# A minibinder against a phage cell wall peptidase

The starting design was a helical binder of 93 residues that rested mainly its third and fifth helices against a cell wall peptidase from Xiamenvirus.

Target sequence: MVEAASTATADRVISIARSWLGTPYRHQASVKGAGTDCLGVLRGVWRELYDTEPEAPPPYKPDWYDLLKDDLLLRKASQYLLPLNTLAEALPGDVLVFRMRQNMAAKHCGILVDEGRMVHALTGKDVEEVTVNHVYWKRCVGAFRFPEV

Starting binder: MEEFREKAKKMSTEELLELLAEIQRKMFAISQRDDDGDPITPEEDAEFDRLYEEMFIVVEVLAKRGEASKEEIRKAMGGGSPFFMQIVDYFLN

This is the structural model for those sequences.
Amino acid sequence: MVEAASTATADRVISIARSWLGTPYRHQASVKGAGTDCLGVLRGVWRELYDTEPEAPPPYKPDWYDLLKDDLLLRKASQYLLPLNTLAEALPGDVLVFRMRQNMAAKHCGILVDEGRMVHALTGKDVEEVTVNHVYWKRCVGAFRFPEV
Amino acid sequence: MEEFREKAKKMSTEELLELLAEIQRKMFAISQRDDDGDPITPEEDAEFDRLYEEMFIVVEVLAKRGEASKEEIRKAMGGGSPFFMQIVDYFLN
Repeated sequence: MVEAASTATADRVISIARSWLGTPYRHQASVKGAGTDCLGVLRGVWRELYDTEPEAPPPYKPDWYDLLKDDLLLRKASQYLLPLNTLAEALPGDVLVFRMRQNMAAKHCGILVDEGRMVHALTGKDVEEVTVNHVYWKRCVGAFRFPEV
Repeated sequence: MEEFREKAKKMSTEELLELLAEIQRKMFAISQRDDDGDPITPEEDAEFDRLYEEMFIVVEVLAKRGEASKEEIRKAMGGGSPFFMQIVDYFLN
């Protein structure tokens, strides 16, 4: 049954993502319990799911005026994960990518873990589970799925 | 928004910090209803979008002026969602 295999991968992603709850925020880090940023959680899930180290990203900054710089997070998500055609297709286990403003690079992401709930990391907070409300959805520019193990 | 930007440039730093805090409180009130699952009206949605852009303008003006510390700006933003704190890190990086 194809659905069972797909569900098993998503269930693993959710379980792993929730195991990062409470990890302190540290820019460009990816160490469960010790420090992470939003991308670091995705990298951590990847490592635990596939037993491989994902390609390390180049240094990244919140740069609101650099429209010509690579939209790195969105491009890498499209490269390593399976892009969904619409946001309505997003299910628990999928990755959401957000853009703060249309003229800026997408620099935030989170993992759906329940209907309307995601795990993410923000500056100044531990990894937490939050509601994906209308404000978040309106700023969501892509949804992506971890390939089946 | 160009009129708002010109007005903001003429305001004192103290006035801008107070305006920023007011903007944050208004945005939080709308987003809190949304968090609670209450429907937001199209008018509230439009109001949120206007406040969101005003927030960027005020933080940018404060940052370019250089009189307020990062801590002071974060304090004015402290009544708002952690999601918006990323804007402070961007402008005051």

The binder's third helix faced the target's Met100, Arg101, Lys138 and Arg139, while its fifth reached Trp64 and Thr123. The end of its second helix met the target's Asn133 to Val135.

All structures and outcomes here were computed, and none was confirmed by experiment. Each variant was compared with the parent, the best design up to that point. Swapped residues always belong to the binder, and their partners to the target.

## The third and fifth helices

The first variant combined Met55 to Leu, Phe56 to Tyr and Tyr90 to Pro. Met55 had no steady partner, Phe56 lay against Arg101 and Met104, and Tyr90 touched Asp63, Trp64 and Met104, hydrogen bonding to the Trp64 backbone. The swaps were predicted to impair binding, and no reliable pose emerged. Proline may have disturbed the fifth helix, though its share cannot be separated.

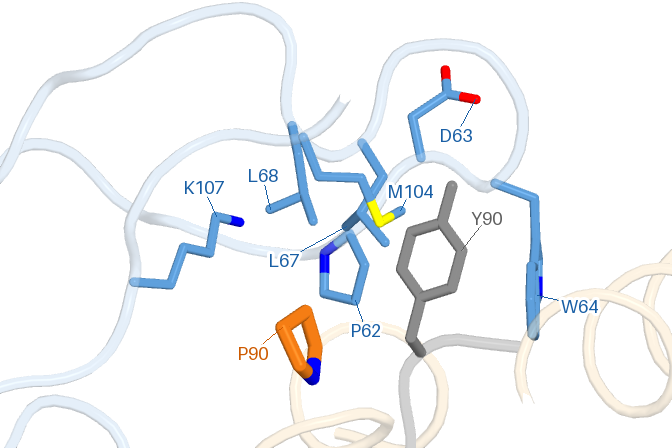
Tyr90 to Pro near the target's Asp63, Trp64 and Met104, with the old side chain gray, the new one orange and target residues blue. Only one of the repeated predictions is pictured each time, with dashes for its possible hydrogen bonds; the discussion ignores those that don't recur across predictions.

Next came Asp49 to Glu, Asp89 to Asn and Tyr90 to Lys. Besides the tyrosine's contacts, these involved Asp49's salt bridges to Lys138 and Arg139 and Asp89's hydrogen bond to Thr123. The combination was predicted to destabilize the complex greatly. With the binder's placement uncertain, no single cause stood out.

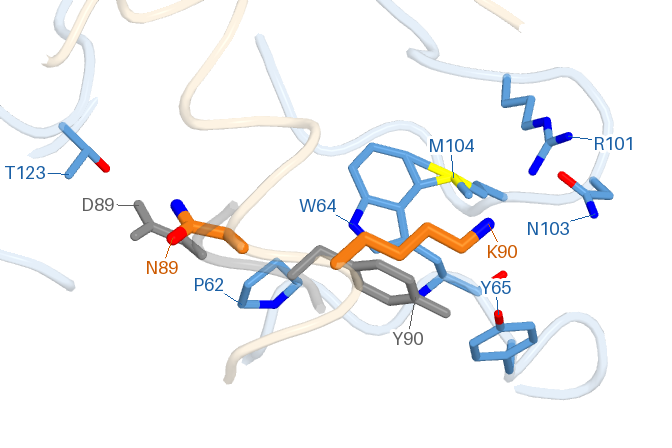
Tyr90 to Lys and Asp89 to Asn, overlaid on the parent's pose near the target's Trp64, Met104 and Thr123.

Tyr52 to Pro replaced a residue that packed against Met100 and Arg139, hydrogen bonding to the former's backbone and to the latter. Predicted binding was severely impaired, and the pose became uncertain. Proline lacks both a polar side chain and the backbone NH that a helix needs, so it probably cost contacts and local structure.

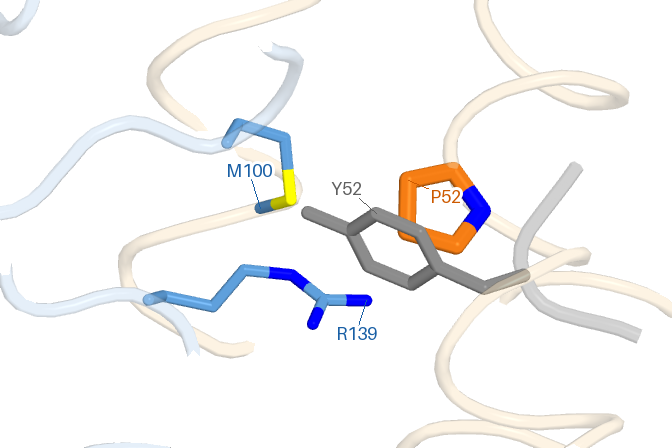
Tyr52 to Pro beside the target's Met100 and Arg139.

Glu53 to Gln altered the salt bridge partner of Arg101. This swap alone was predicted to destabilize the complex sharply, leaving no dependable pose. Glutamine is nearly the same shape as glutamate but neutral, which suggests that the charge mattered.

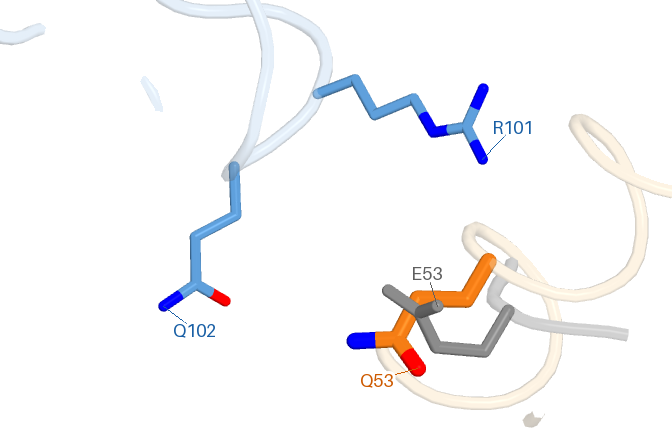
Glu53 to Gln near the target's Arg101 and Gln102.

Asp49 to Leu changed the residue paired with Lys138 and Arg139. It was predicted to impair binding heavily, and the binder could not be placed with confidence. Leucine suits a helix but offers two positive groups no countercharge, a likely reason.

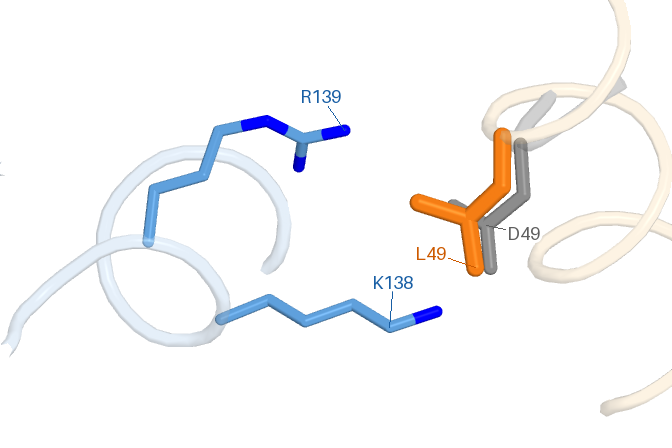
Asp49 to Leu, overlaid on the parent's pose beside the target's Lys138 and Arg139.

The same bridging position then received Asp49 to Pro. Again the complex was predicted to be strongly destabilized, with no settled pose. Lost charge and helix strain could both have contributed. Since the earlier glutamate variant also fared badly, aspartate's short reach may matter too, although other swaps clouded that comparison.

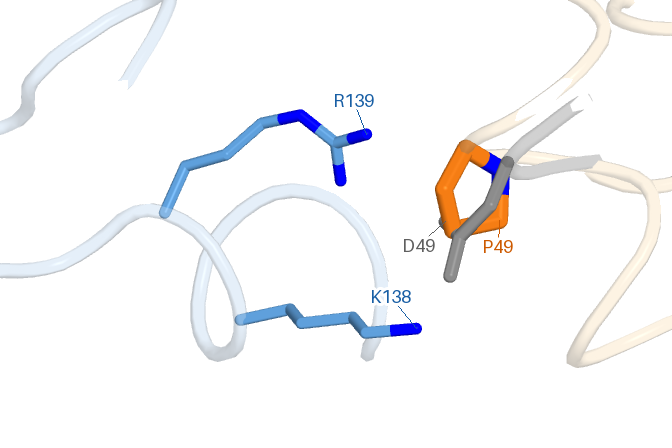
Asp49 to Pro, overlaid on the parent's pose by the target's Lys138 and Arg139.

Tyr52 to His, Phe56 to His and Asp89 to Asn together altered the rings facing Met100, Arg139, Arg101 and Met104, and the bond to Thr123. They were predicted to impair binding and gave no trustworthy pose. Histidine may have covered Met104 less well than phenylalanine, but that swap was not isolated.

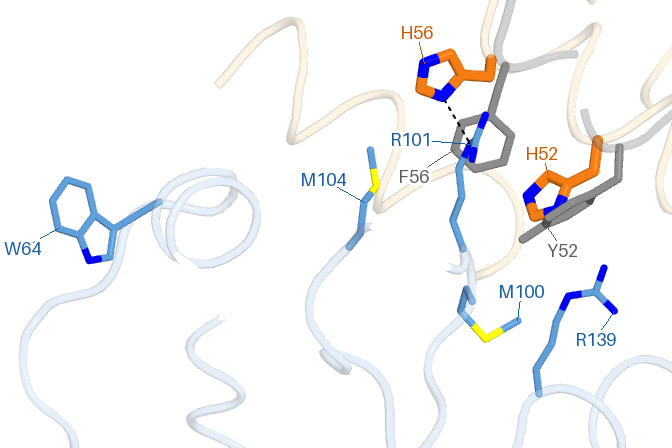
Phe56 to His and Tyr52 to His near the target's Met100, Arg101, Met104 and Arg139.

Another variant joined Phe48 to Leu, Glu53 to Gln and Ile87 to Lys. The old residues met Val135, Arg101 and Met100, respectively. A large destabilization was predicted, and the pose was unresolved. Gln53 had done comparable damage alone, so little could be learned about the other two.

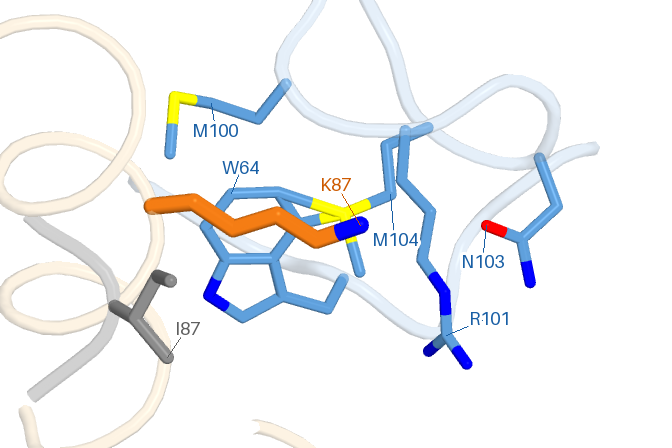
Ile87 to Lys, overlaid on the parent's pose near the target's Trp64, Met100 and Met104.

## The second helix and the loop before the fifth

Asp35 to Asn, Tyr52 to Asn and Ser81 to Asp came together. Asp35 hydrogen bonded to Asn133, Tyr52 spanned Met100 and Arg139, and Ser81 had no regular contact. This variant was predicted to improve binding and became the parent.

Asn35 kept its hydrogen bond and also packed against Asn133. Asn52 retained only the bond to the Met100 backbone, while Asp81 touched and hydrogen bonded to Tyr136. The binder's Phe48 gained contact with Arg139, and its Phe83 traded Arg139 for Met118. The new polar contact may have helped, but no swap could claim the credit. Position 52 evidently did not require a ring in this setting.

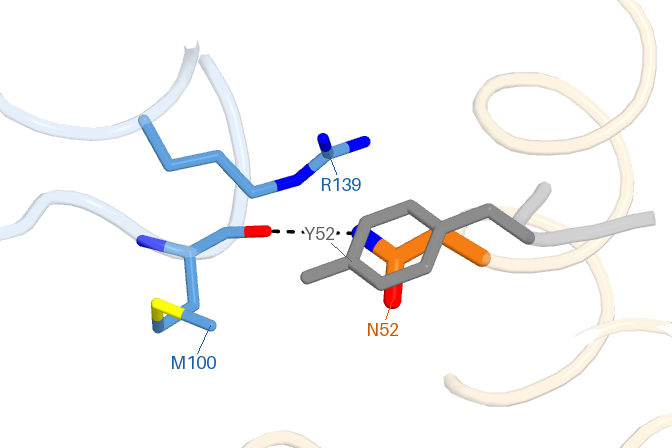
Tyr52 to Asn beside the target's Met100 and Arg139.

Asp34 to Ala changed a residue that touched Asn133 and His134 and hydrogen bonded to the backbone of His134 and Val135. It was predicted to stabilize the complex greatly and was carried forward with the previous three swaps.

The binder shifted, leaving Ala34 against His134. The binder's Ser31 now packed on and hydrogen bonded to His134, and Asn35 moved its bond from Asn133 to the His134 backbone. Its Ile40 and Asp45 lost their hold on that histidine. The smaller side chain probably allowed a better overall seating, worth more than the aspartate's hydrogen bonds.

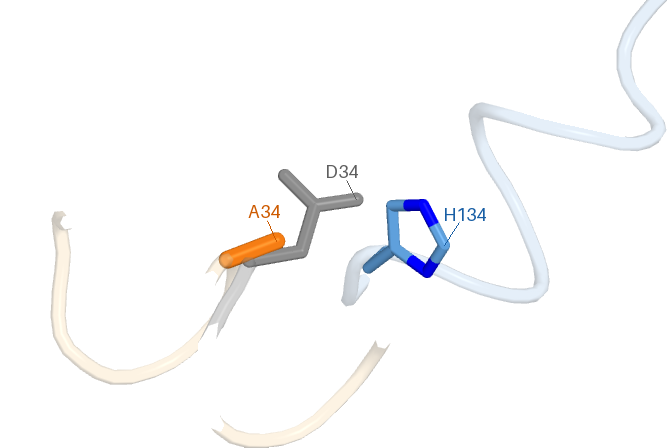
Asp34 to Ala at the target's His134, with the old binder overlaid on the new pose.

Pro82 to Glu replaced a loop residue now resting on Val135 and Tyr136. The prediction was for impaired binding. Glu82 only grazed Leu122 and Lys125. The binder's Glu60 gained a salt bridge to Arg101, but Gln86 left Met100 for Leu122. Proline's compact, rigid ring probably suited the nonpolar patch better than a flexible acid.

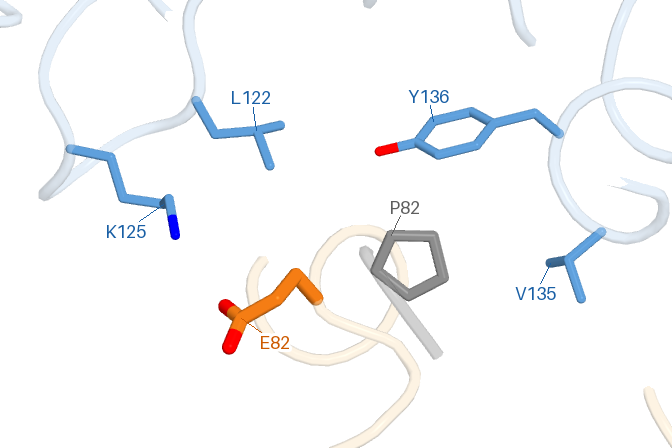
Pro82 to Glu among the target's Leu122, Lys125, Val135 and Tyr136.

## Around the target's Arg101, His134 and Arg139

Arg5 to Gly, Glu53 to Met and Phe56 to Tyr all bore on Arg101. Arg5 put a like charge near it, Glu53 bridged to it, and Phe56 lay across it, Met100 and Met104. The trio was predicted to destabilize the complex severely. Gly5 had no steady contact, and Met53 merely brushed Arg101. Tyr56 stayed on Arg101 and bonded to the Met100 backbone, but lost packing on both methionines. The missing salt bridge was a plausible cause, consistent with Gln53.

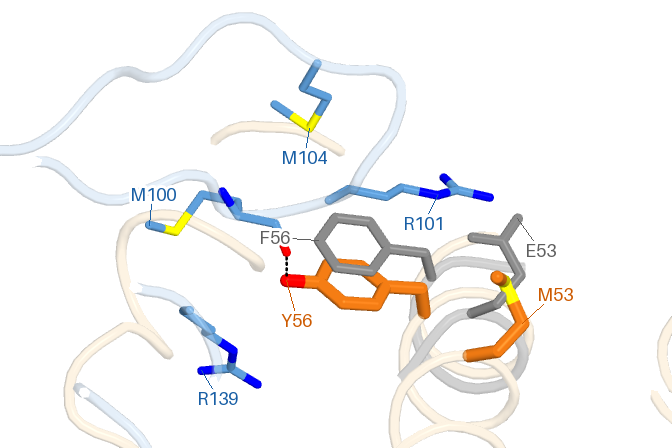
Phe56 to Tyr and Glu53 to Met near the target's Met100, Arg101 and Met104.

Ser31 to Tyr, Met55 to Trp and Asp81 to Trp introduced three large rings. Ser31 bonded to His134, Met55 skimmed Arg139, and Asp81 formed a salt bridge with Arg139 in the shifted pose. Binding was predicted to be greatly impaired, and no clear pose remained. Crowding or lost polar pairing could have been responsible.

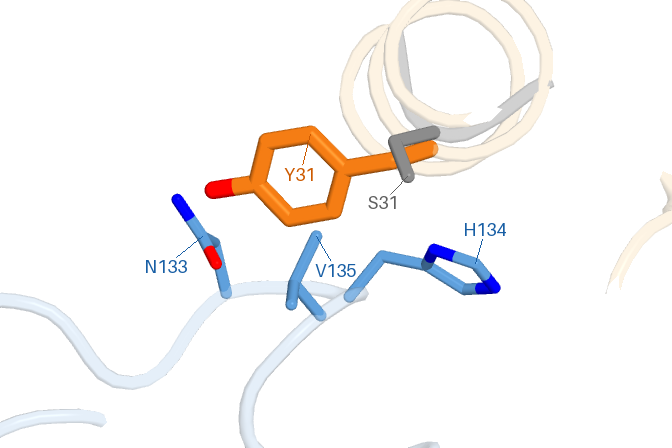
Ser31 to Tyr, overlaid on the parent's pose near the target's Asn133, His134 and Val135.

In Asn52 to Leu, Glu53 to Arg and Ile87 to Leu, the first residue had bonded to Arg139 and the Met100 backbone, the second had paired with Arg101, and the third had lightly touched Met100 and Arg139. The predicted destabilization was large, with the pose in doubt. Arg53 would probably repel Arg101, and Leu52 offers no side-chain hydrogen bonds, though neither was tested alone.

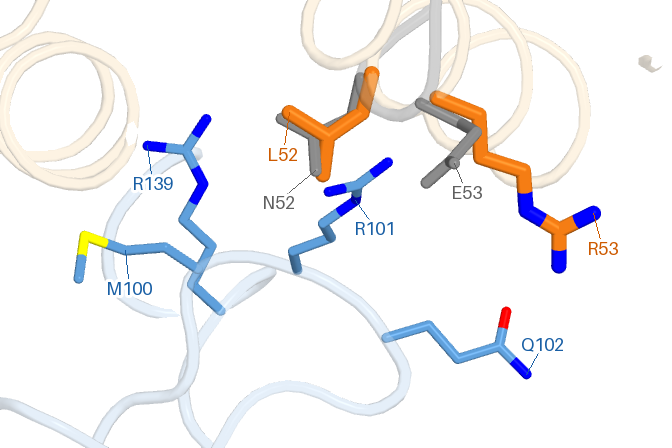
Asn52 to Leu and Glu53 to Arg, overlaid on the parent's pose near the target's Met100, Arg101 and Arg139.

Ile57 to Arg, Asp81 to Trp and Gln86 to Arg replaced a glancing contact with Arg101, the salt bridge to Arg139 and packing on Met100. These swaps were predicted to impair binding drastically and yielded no credible pose. Removing an acid and adding two arginines near a positive surface may explain it.

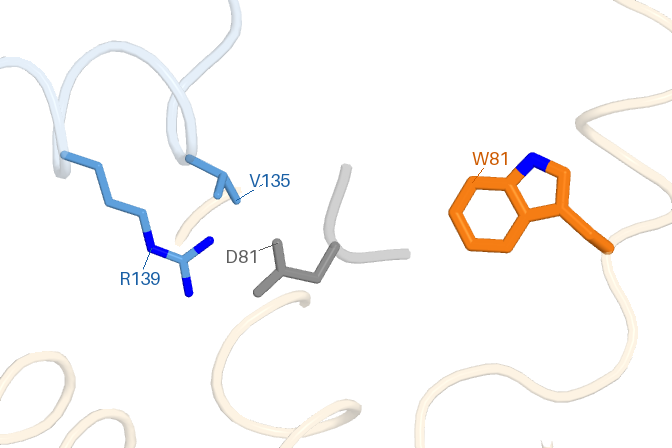
Asp81 to Trp, overlaid on the parent's pose beside the target's Val135 and Arg139.

## What the target wants from a binder

The best design carried Asp34 to Ala, Asp35 to Asn, Tyr52 to Asn and Ser81 to Asp. It was predicted to bind far better than the start, with a confidently modelled interface.

Final binder: MEEFREKAKKMSTEELLELLAEIQRKMFAISQRANDGDPITPEEDAEFDRLNEEMFIVVEVLAKRGEASKEEIRKAMGGGDPFFMQIVDYFLN

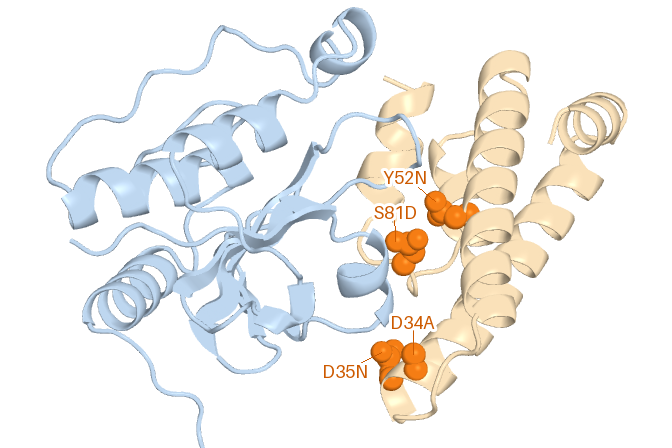
The final complex, with the target pale blue, the binder pale orange and side chains that differ from the start as orange spheres.

The predictions favored acids opposite the target's positive residues: the binder's Glu53 at Arg101, Asp45 and Asp49 at Lys138, and Asp81 at Arg139. Single swaps supported Glu53 and Asp49 most directly. Near the target's His134, they favored a small Ala34 flanked by polar Ser31 and Asn35. A hydrogen-bonding Asn52 served at the target's Met100 and Arg139.

Nonpolar packing came from the binder's Phe48 on His134 and Lys138, Pro82 on Val135 and Tyr136, and Phe56 and Tyr90 around Met104. Its Phe83, never swapped, nestled among Phe98, Met100, His108, Leu122, Tyr136 and Arg139.

The predictions argued against removing charge at binder positions 49 and 53, placing proline in the third helix, or putting glutamate at 82. Less certainly, since those swaps came in groups, they disfavored bulky rings at 31 and 81 and added positive charge near the target's arginines.